Our target is a lysozyme from Alteromonadales, or possibly one domain of it, and our binder is a miniprotein of 71 residues. Nothing here has been tested at the bench: the structures, and every change in binding, are a model's predictions.

Here is the target: MAVLTEQGLQMLKEQLLRYEGLSLKPYQCTQGKVTIGIGRNLTDRGITLEEANFLLSNDIKDVLVQVSSNISVFNTLNEARKLILLDMAFNLGVAGLTKFKKMIAALEGQNYEDAAREMLDSRWANQVGHRAKELAEKMIEG

And here is the starting binder: DDLVIAMVAEIINEMGAESQRNGFSPEQKREMRRVLERVARMQSPEELRALARQIPPAFGRIVLRVVDRLQ

Folding the sequences together gives this model.
């Protein structure tokens, strides 16, 4: 026998939503705790590994659709180079990635050494440091 | 879930191929993008099957074919 019926669970969810509210963006409660969703105390409780993987899966699916839809050369690349663009878009956003005009042009010409050079010649590369160097090396290796 | 991500990636590939083969207009590409954005939010093969019934039949058939093949 279940501790809660399906109806009881639904009633509890509705009550919690009513009392706690819903926030899709973080806010600070009156006690200074960062809170999100339906009463989730991020400051003290954080998220679980399962929750983190759920967020990552959703974010990967979104980045896949956004990059493939907005950067046509992506669809011509081998998997190794697709992963590089997905990594960059995950960090920068797809809008930020589309601004890498010289890198994209190099990719269209299959000039992967030039693409790697353009990746490193960027504010992004200065901000992320070693990550950019590793991705540029992988861009050349393929 | 790695399976659903693989399904989304393959749906993208097949819809992109359909767009190239049929020379989609800008309006058709916008519709395809809206469908793909919905596809990206699905959490299971069952949700993808349900979505397939709510989108234009040509796109729905692609979704179902990929789900059947990879599941």
């Amino acid at each position: 026998m279940a501790v809660l019926t399906e109806q009881g669970l639904q009633m509890l969810k509705e009550q919690l939503l009513r009392y706690e509210g819903l926030s899709l963006k973080p806010y600070q409660c009156t006690q200074g705790k960062v809170t999100i969703g339906i009463g989730r105390n991020l400051t003290d409780r954080g998220i679980t590994l399962e929750e983190a993987n759920f967020l990552l899966s959703n974010d990967i699916k979104d980045v896949l659709v956004q990059v493939s839809s907005n950067i046509s050369v992506f669809n011509t690349l081998n998997e190794a180079r697709k992963l590089i663009l997905l990594d960059m878009a995950f960090n920068l956003g797809v809008a930020g990635l589309t601004k890498f005009k010289k890198m994209i042009a190099a990719l269209e010409g299959q000039n992967y050494e030039d693409a790697a050079r353009e990746m490193l010649d960027s504010r992004w590369a200065n901000q992320v440091g070693h990550r950019a160097k590793e991705l540029a090396e992988k861009m050349i290796e393929g | 879930d790695d399976l659903v991500i693989a399904m989304v990636a393959e749906i993208i590939n097949e819809m992109g191929a359909e767009s190239q083969r049929n020379g989609f207009s800008p309006e058709q590409k916008r519709e395809m993008r809206r469908v793909l954005e919905r596809v990206a939010r699905m959490q299971s093969p069952e949700e993808l099957r349900a979505l397939a019934r709510q989108i234009p039949p040509a796109f729905g058939r692609i979704v179902l074919r990929v789900v059947d093949r990879l599941q």

The site is helical, running mainly from the target's F54 to N75. Hydrophobic I60, L64 and V65 lie beside K61, with polar residues toward either end: S57 and N58 on one side, Q66, S68, S69 and N70 on the other.

The binder meets it with I5, V8 and I12 from its first helix, R33, L36, E37 and A40 from its second, and loop residues D1, M42 and Q43. A script chooses the mutations, and we compare each candidate with the reference, the best design so far. Mutations are always in the binder.

We begin with G16H. This glycine, in the first helix, has no steady contact with the target. Predicted affinity rises, and the candidate becomes the reference. The histidine rests against the target's S68 and N75, although the binder's E37 loses its hydrogen bond to Q66. A polar ring probably suits this polar edge, adding contact where glycine had no side chain to offer.

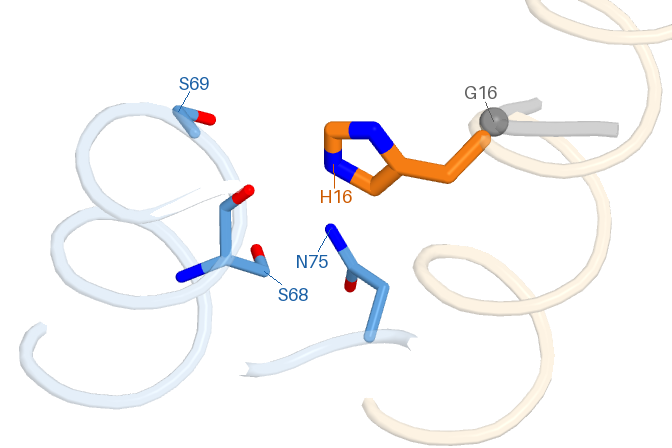
G16H beside the target's S68, S69 and N75, with the old residue in gray, the new one in orange and the target in blue. Here and below, any dashes link polar atoms that lie close in one sampled model; the description keeps to bonds found in a majority of the models.

Next comes E37R, in the second helix, where the glutamate now only brushes the target's V65 and Q66. Predicted binding is weaker, so we keep glutamate. Arginine just grazes V65. The charge reversal may be unfavorable, but such faint contacts explain little.

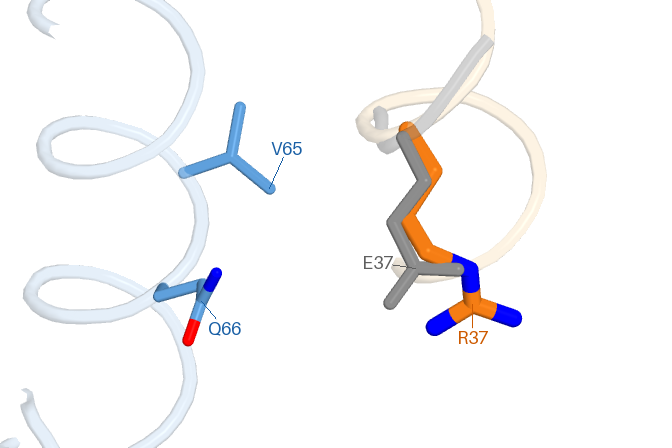
E37R with the target's V65 and Q66.

Now take L36Y with E37N. The leucine lies against the target's V65, with the lightly touching glutamate next door. Predicted affinity falls sharply, and the pair is dropped. The model cannot place this binder reliably. Tyrosine may be too bulky for the leucine's spot, though either mutation could be responsible.

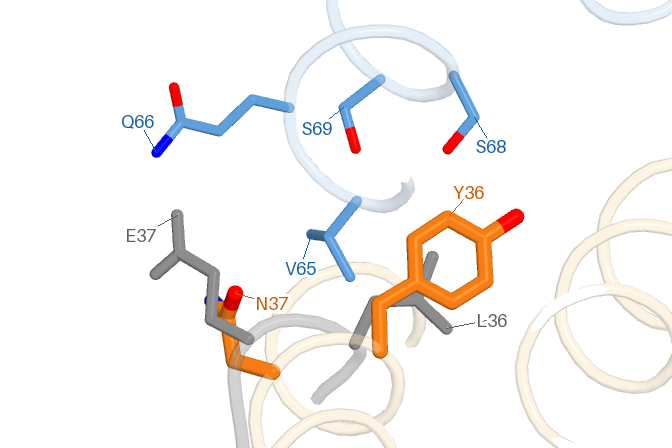
L36Y and E37N with the target's V65, Q66, S68 and S69.

Back on the first helix, we combine I12V and H16F. The isoleucine sits on the target's L64 and V65, the histidine on S68 and N75. Predicted binding is essentially unchanged, and the reference stays. Valine only skims V65 and S68, while phenylalanine covers S68, S69 and N75. Both mutations may be neutral, or one may offset the other.

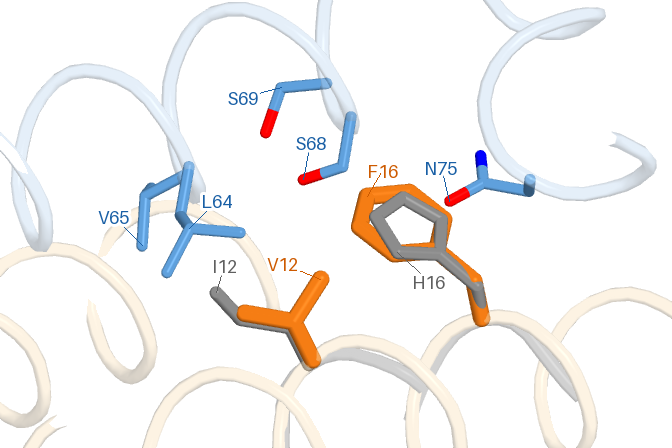
I12V and H16F with the target's L64, V65, S68, S69 and N75.

What about I12P with E37Y? Again we replace the isoleucine on the target's L64 and V65, along with the glutamate near V65 and Q66. The pair is predicted to be very harmful, and we discard it. No dependable binding arrangement emerges. Proline lacks the backbone hydrogen a helix needs, which makes it a natural suspect, but we cannot clear the tyrosine.

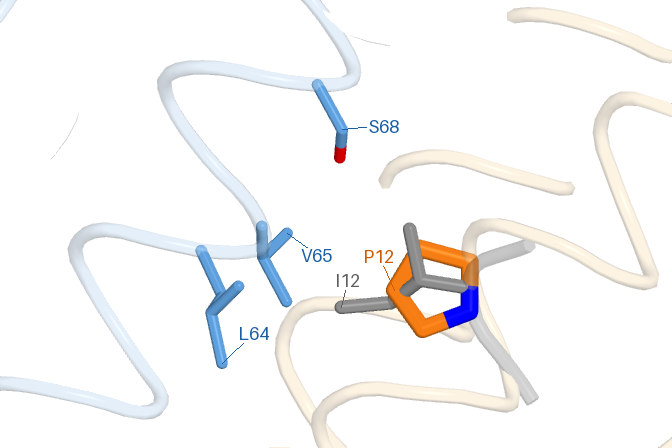
I12P, laid onto the earlier design's pose, with the target's L64, V65 and S68.

A9V adds two methyl groups to a first-helix alanine that touches the target's L64. Predicted affinity drops steeply, so alanine stays. Valine still meets L64, and the binder's E37 regains its bond to Q66, but H16 leaves N75 and Q43 loses a hydrogen bond to K61. The inference is that space is tight here, and a branched side chain shifts the binder on the site.

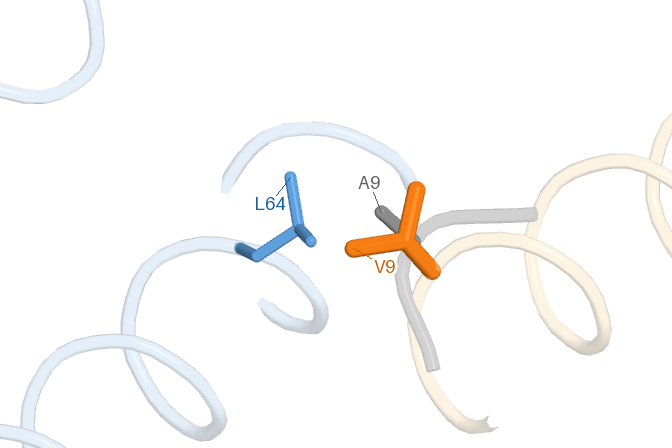
A9V with the target's L64.

The next candidate pairs I5V with A9L. The binder's I5 lies along the target's S57 and K61, and A9 is against L64. Predicted binding is much weaker, and we keep neither. The model finds no convincing placement. Crowding at position 9 would agree with what valine did there, although this pair does not isolate it.

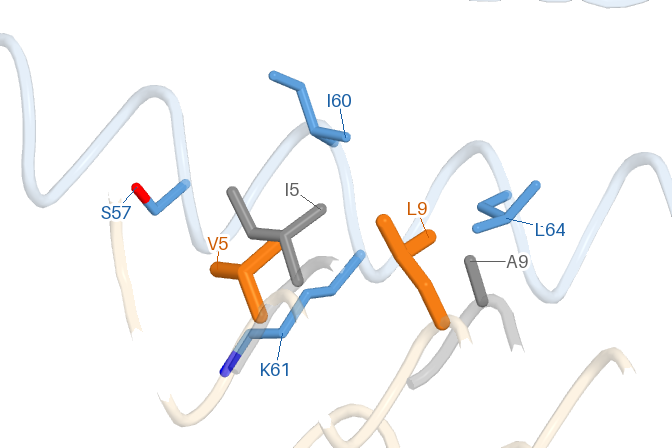
I5V and A9L with the target's S57, I60, K61 and L64.

With H16D, we swap the ring resting on the target's S68 and N75 for a short acid. This is predicted to be harmful, and histidine remains. Aspartate hardly reaches N75 and gives up S68. Elsewhere, the binder's I5 picks up I60 and E37 bonds to Q66, while Q43 loses its bond to K61. Aspartate probably covers too little of this edge, and its charge may not help.

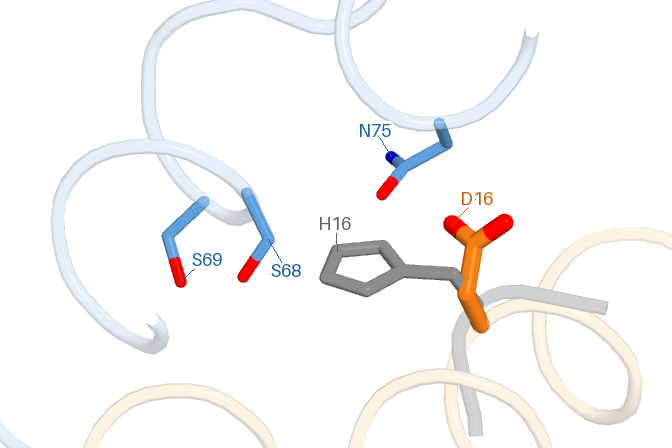
H16D with the target's S68, S69 and N75.

I12N puts an amide in place of the isoleucine on the target's L64 and V65. Predicted affinity falls, so the reference holds. Asparagine hydrogen-bonds to S68, as does the binder's H16, and E37 bonds to Q66. But H16 leaves N75, and the bond from Q43 to K61 goes. The new hydrogen bonds apparently do not repay the lost hydrophobic packing.

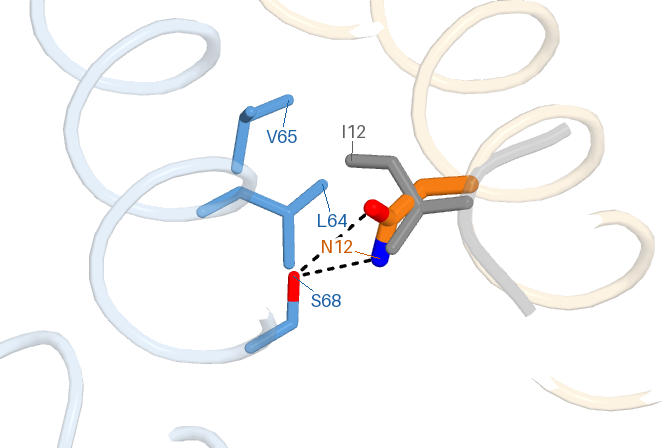
I12N with the target's L64, V65 and S68.

Consider V8R together with I12M. The valine leans on the target's K61, and the isoleucine on L64 and V65. Here predicted binding is far weaker, and both mutations are set aside. The model gives no trustworthy complex. Arginine would bring positive charge close to a lysine, and methionine needs more reach than isoleucine, so either might be the trouble.

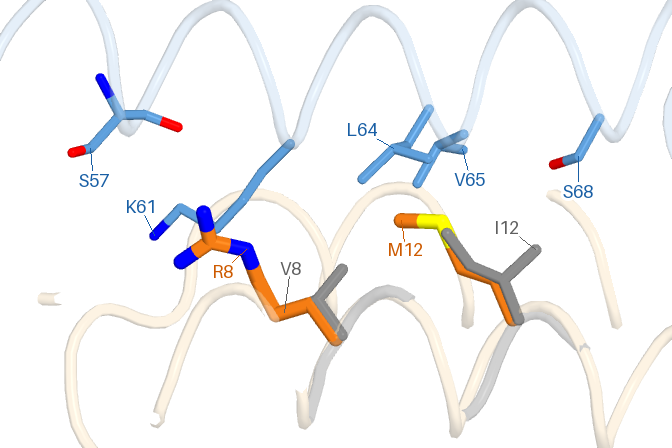
V8R and I12M, laid onto the earlier design's pose, with the target's S57, K61, L64, V65 and S68.

On the second helix we try L36Q and A40W. The leucine contacts the target's V65, and the alanine sits against K61. Predicted affinity falls a long way, leaving the reference in place. The binder's position is again uncertain. Glutamine makes a hydrophobic contact polar, and tryptophan may not fit where alanine did; we cannot separate the two effects.

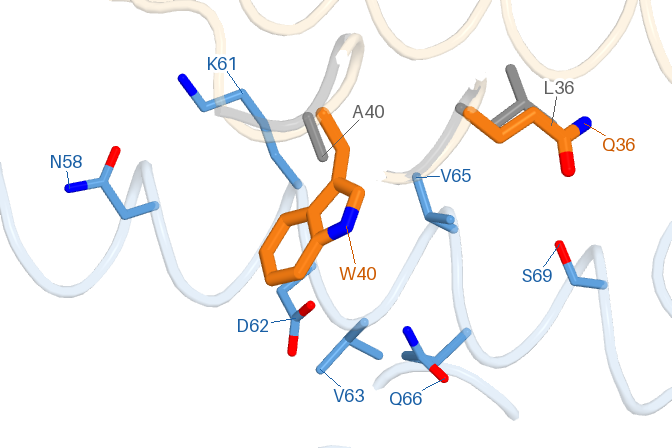
L36Q and A40W, laid onto the earlier design's pose, with the target's N58, K61, D62, V63, V65, Q66 and S69.

Now we pair D1S with I5V. The terminal aspartate only grazes the target's S57, while the isoleucine lies on S57 and K61. Together they are predicted to be helpful, and both join H16 in the new reference. Serine makes no steady contact, and valine keeps both of isoleucine's partners. The binder's H16 gains a hydrogen bond to S68, while Q43 loses one to K61. A smaller side chain may seat the helix better, or removing the acid may matter. Either way, valine is tolerated at position 5, which points to A9L in the earlier pair.

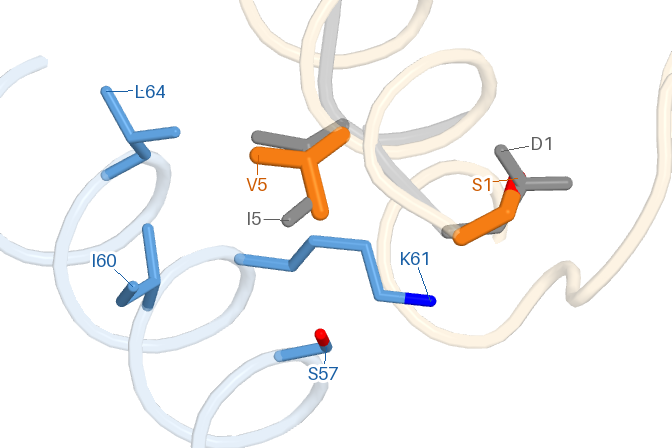
D1S and I5V with the target's S57, I60, K61 and L64.

From there we try A9I and H16K. The alanine now lightly touches the target's L64, and the histidine bonds to S68 while lying against S68 and N75. Predicted binding weakens greatly, so neither is carried forward. Isoleucine presses on L64, and lysine contacts S68 and bonds to its backbone but misses N75. The binder's E37 also bonds to Q66, and A40 reaches V65. Bulk at position 9 is again a plausible cause, though losing the ring may contribute.

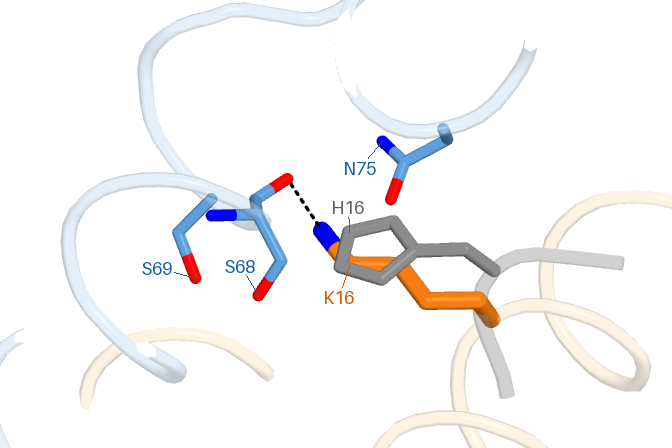
H16K with the target's S68, S69 and N75.

R33M and E37P both change the second helix. The arginine lies on the target's S69 and hydrogen-bonds to its backbone and to N70; the glutamate skims V65 and Q66. For this pair predicted affinity falls, and we retain the reference. Methionine keeps the S69 contact but neither bond, and proline just brushes V65. The lost bonds, a strained helix, or both could account for it.

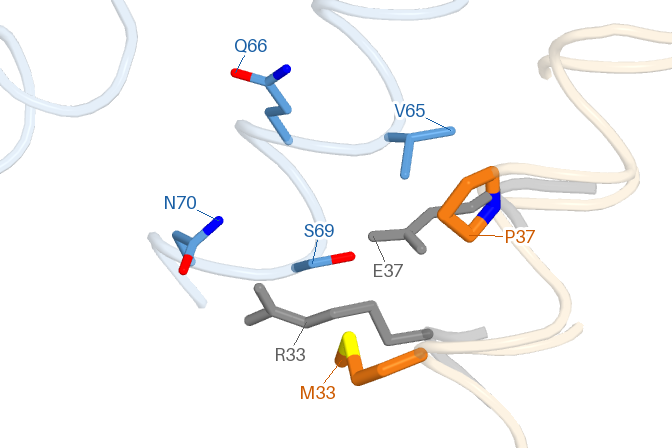
R33M and E37P with the target's V65, Q66, S69 and N70.

A6R replaces a first-helix alanine that has no steady contact with the target. The mutation is predicted to be harmless, but brings no clear gain and is not kept. Arginine finds no lasting partner either, presumably because this position lies outside the interface.

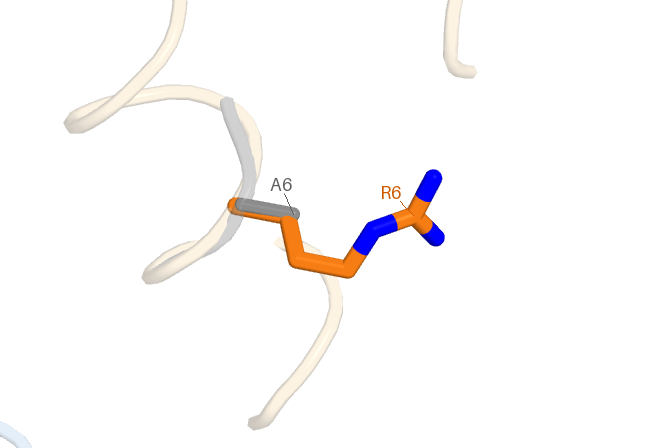
A6R, with no target residue close enough to be drawn.

Then we take I12V by itself, trimming one carbon from the isoleucine on the target's L64 and V65. Predicted binding is stronger, and this becomes the reference. Valine holds on to L64 and lets go of V65, so the contacts alone do not explain the gain. Perhaps a compact hydrophobic group lets the helix settle more comfortably. Its earlier pairing with H16F was neutral, which could reflect a cost from phenylalanine or the different residues then at positions 1 and 5.

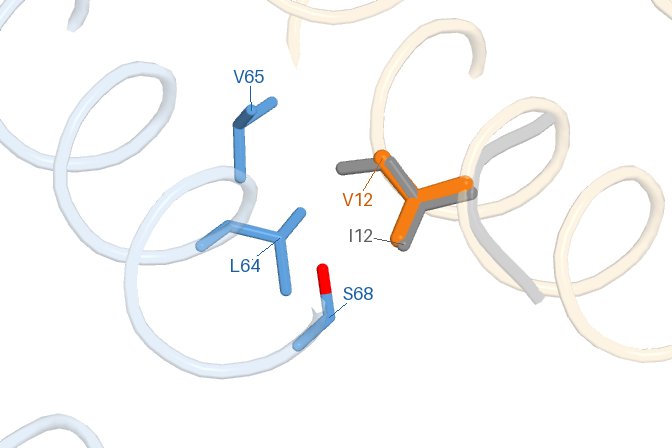
I12V with the target's L64, V65 and S68.

V12M lengthens that same side chain, the valine resting on the target's L64. Predicted affinity falls heavily, and valine stays. Methionine touches L64, S68 and F74, and the binder's A40 gains V65. So the contact is broader, yet the longer, more flexible chain probably fits less well in a space that favors compact residues.

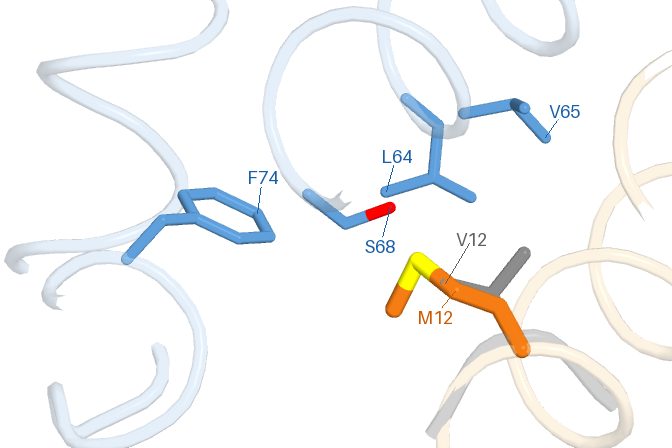
V12M with the target's L64, V65, S68 and F74.

The best design overall therefore carries D1S, I5V, I12V and G16H. Its predicted binding is much stronger than that of the starting binder, and the model is confident of its interface.

Here is its sequence: SDLVVAMVAEIVNEMHAESQRNGFSPEQKREMRRVLERVARMQSPEELRALARQIPPAFGRIVLRVVDRLQ

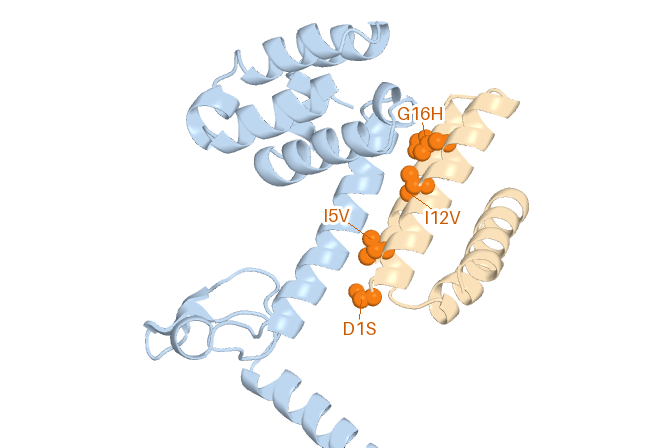
The whole final complex, with the target in pale blue, the binder in pale orange and the side chains that differ from the start as orange spheres.

So what does this target want? The predictions favor compact hydrophobic side chains along the binder's first helix: V5 on the target's S57 and K61, V8 on K61, and V12 on L64. Position 9 does best as alanine, since every candidate that enlarges it has much weaker predicted binding. At position 16 they favor histidine, whose ring covers S68 and N75 and can hydrogen-bond to S68.

On the rest of the binder, the favored design keeps R33 bonded to the backbone of the target's S69, L36 on V65, and a small A40 against K61. The backbones of A40 and M42 hydrogen-bond to K61, and Q43 lies on F54 and bonds to N58. These assignments are less certain, because R33, L36 and A40 change only in paired mutations, and M42 and Q43 never change.

The predictions argue against bulk at position 9, methionine or asparagine at 12, aspartate at 16 and arginine at 37, and more tentatively against proline in either helix. Above all, they favor a close fit around the target's K61 and L64, where an added contact or hydrogen bond is no guarantee of a better design.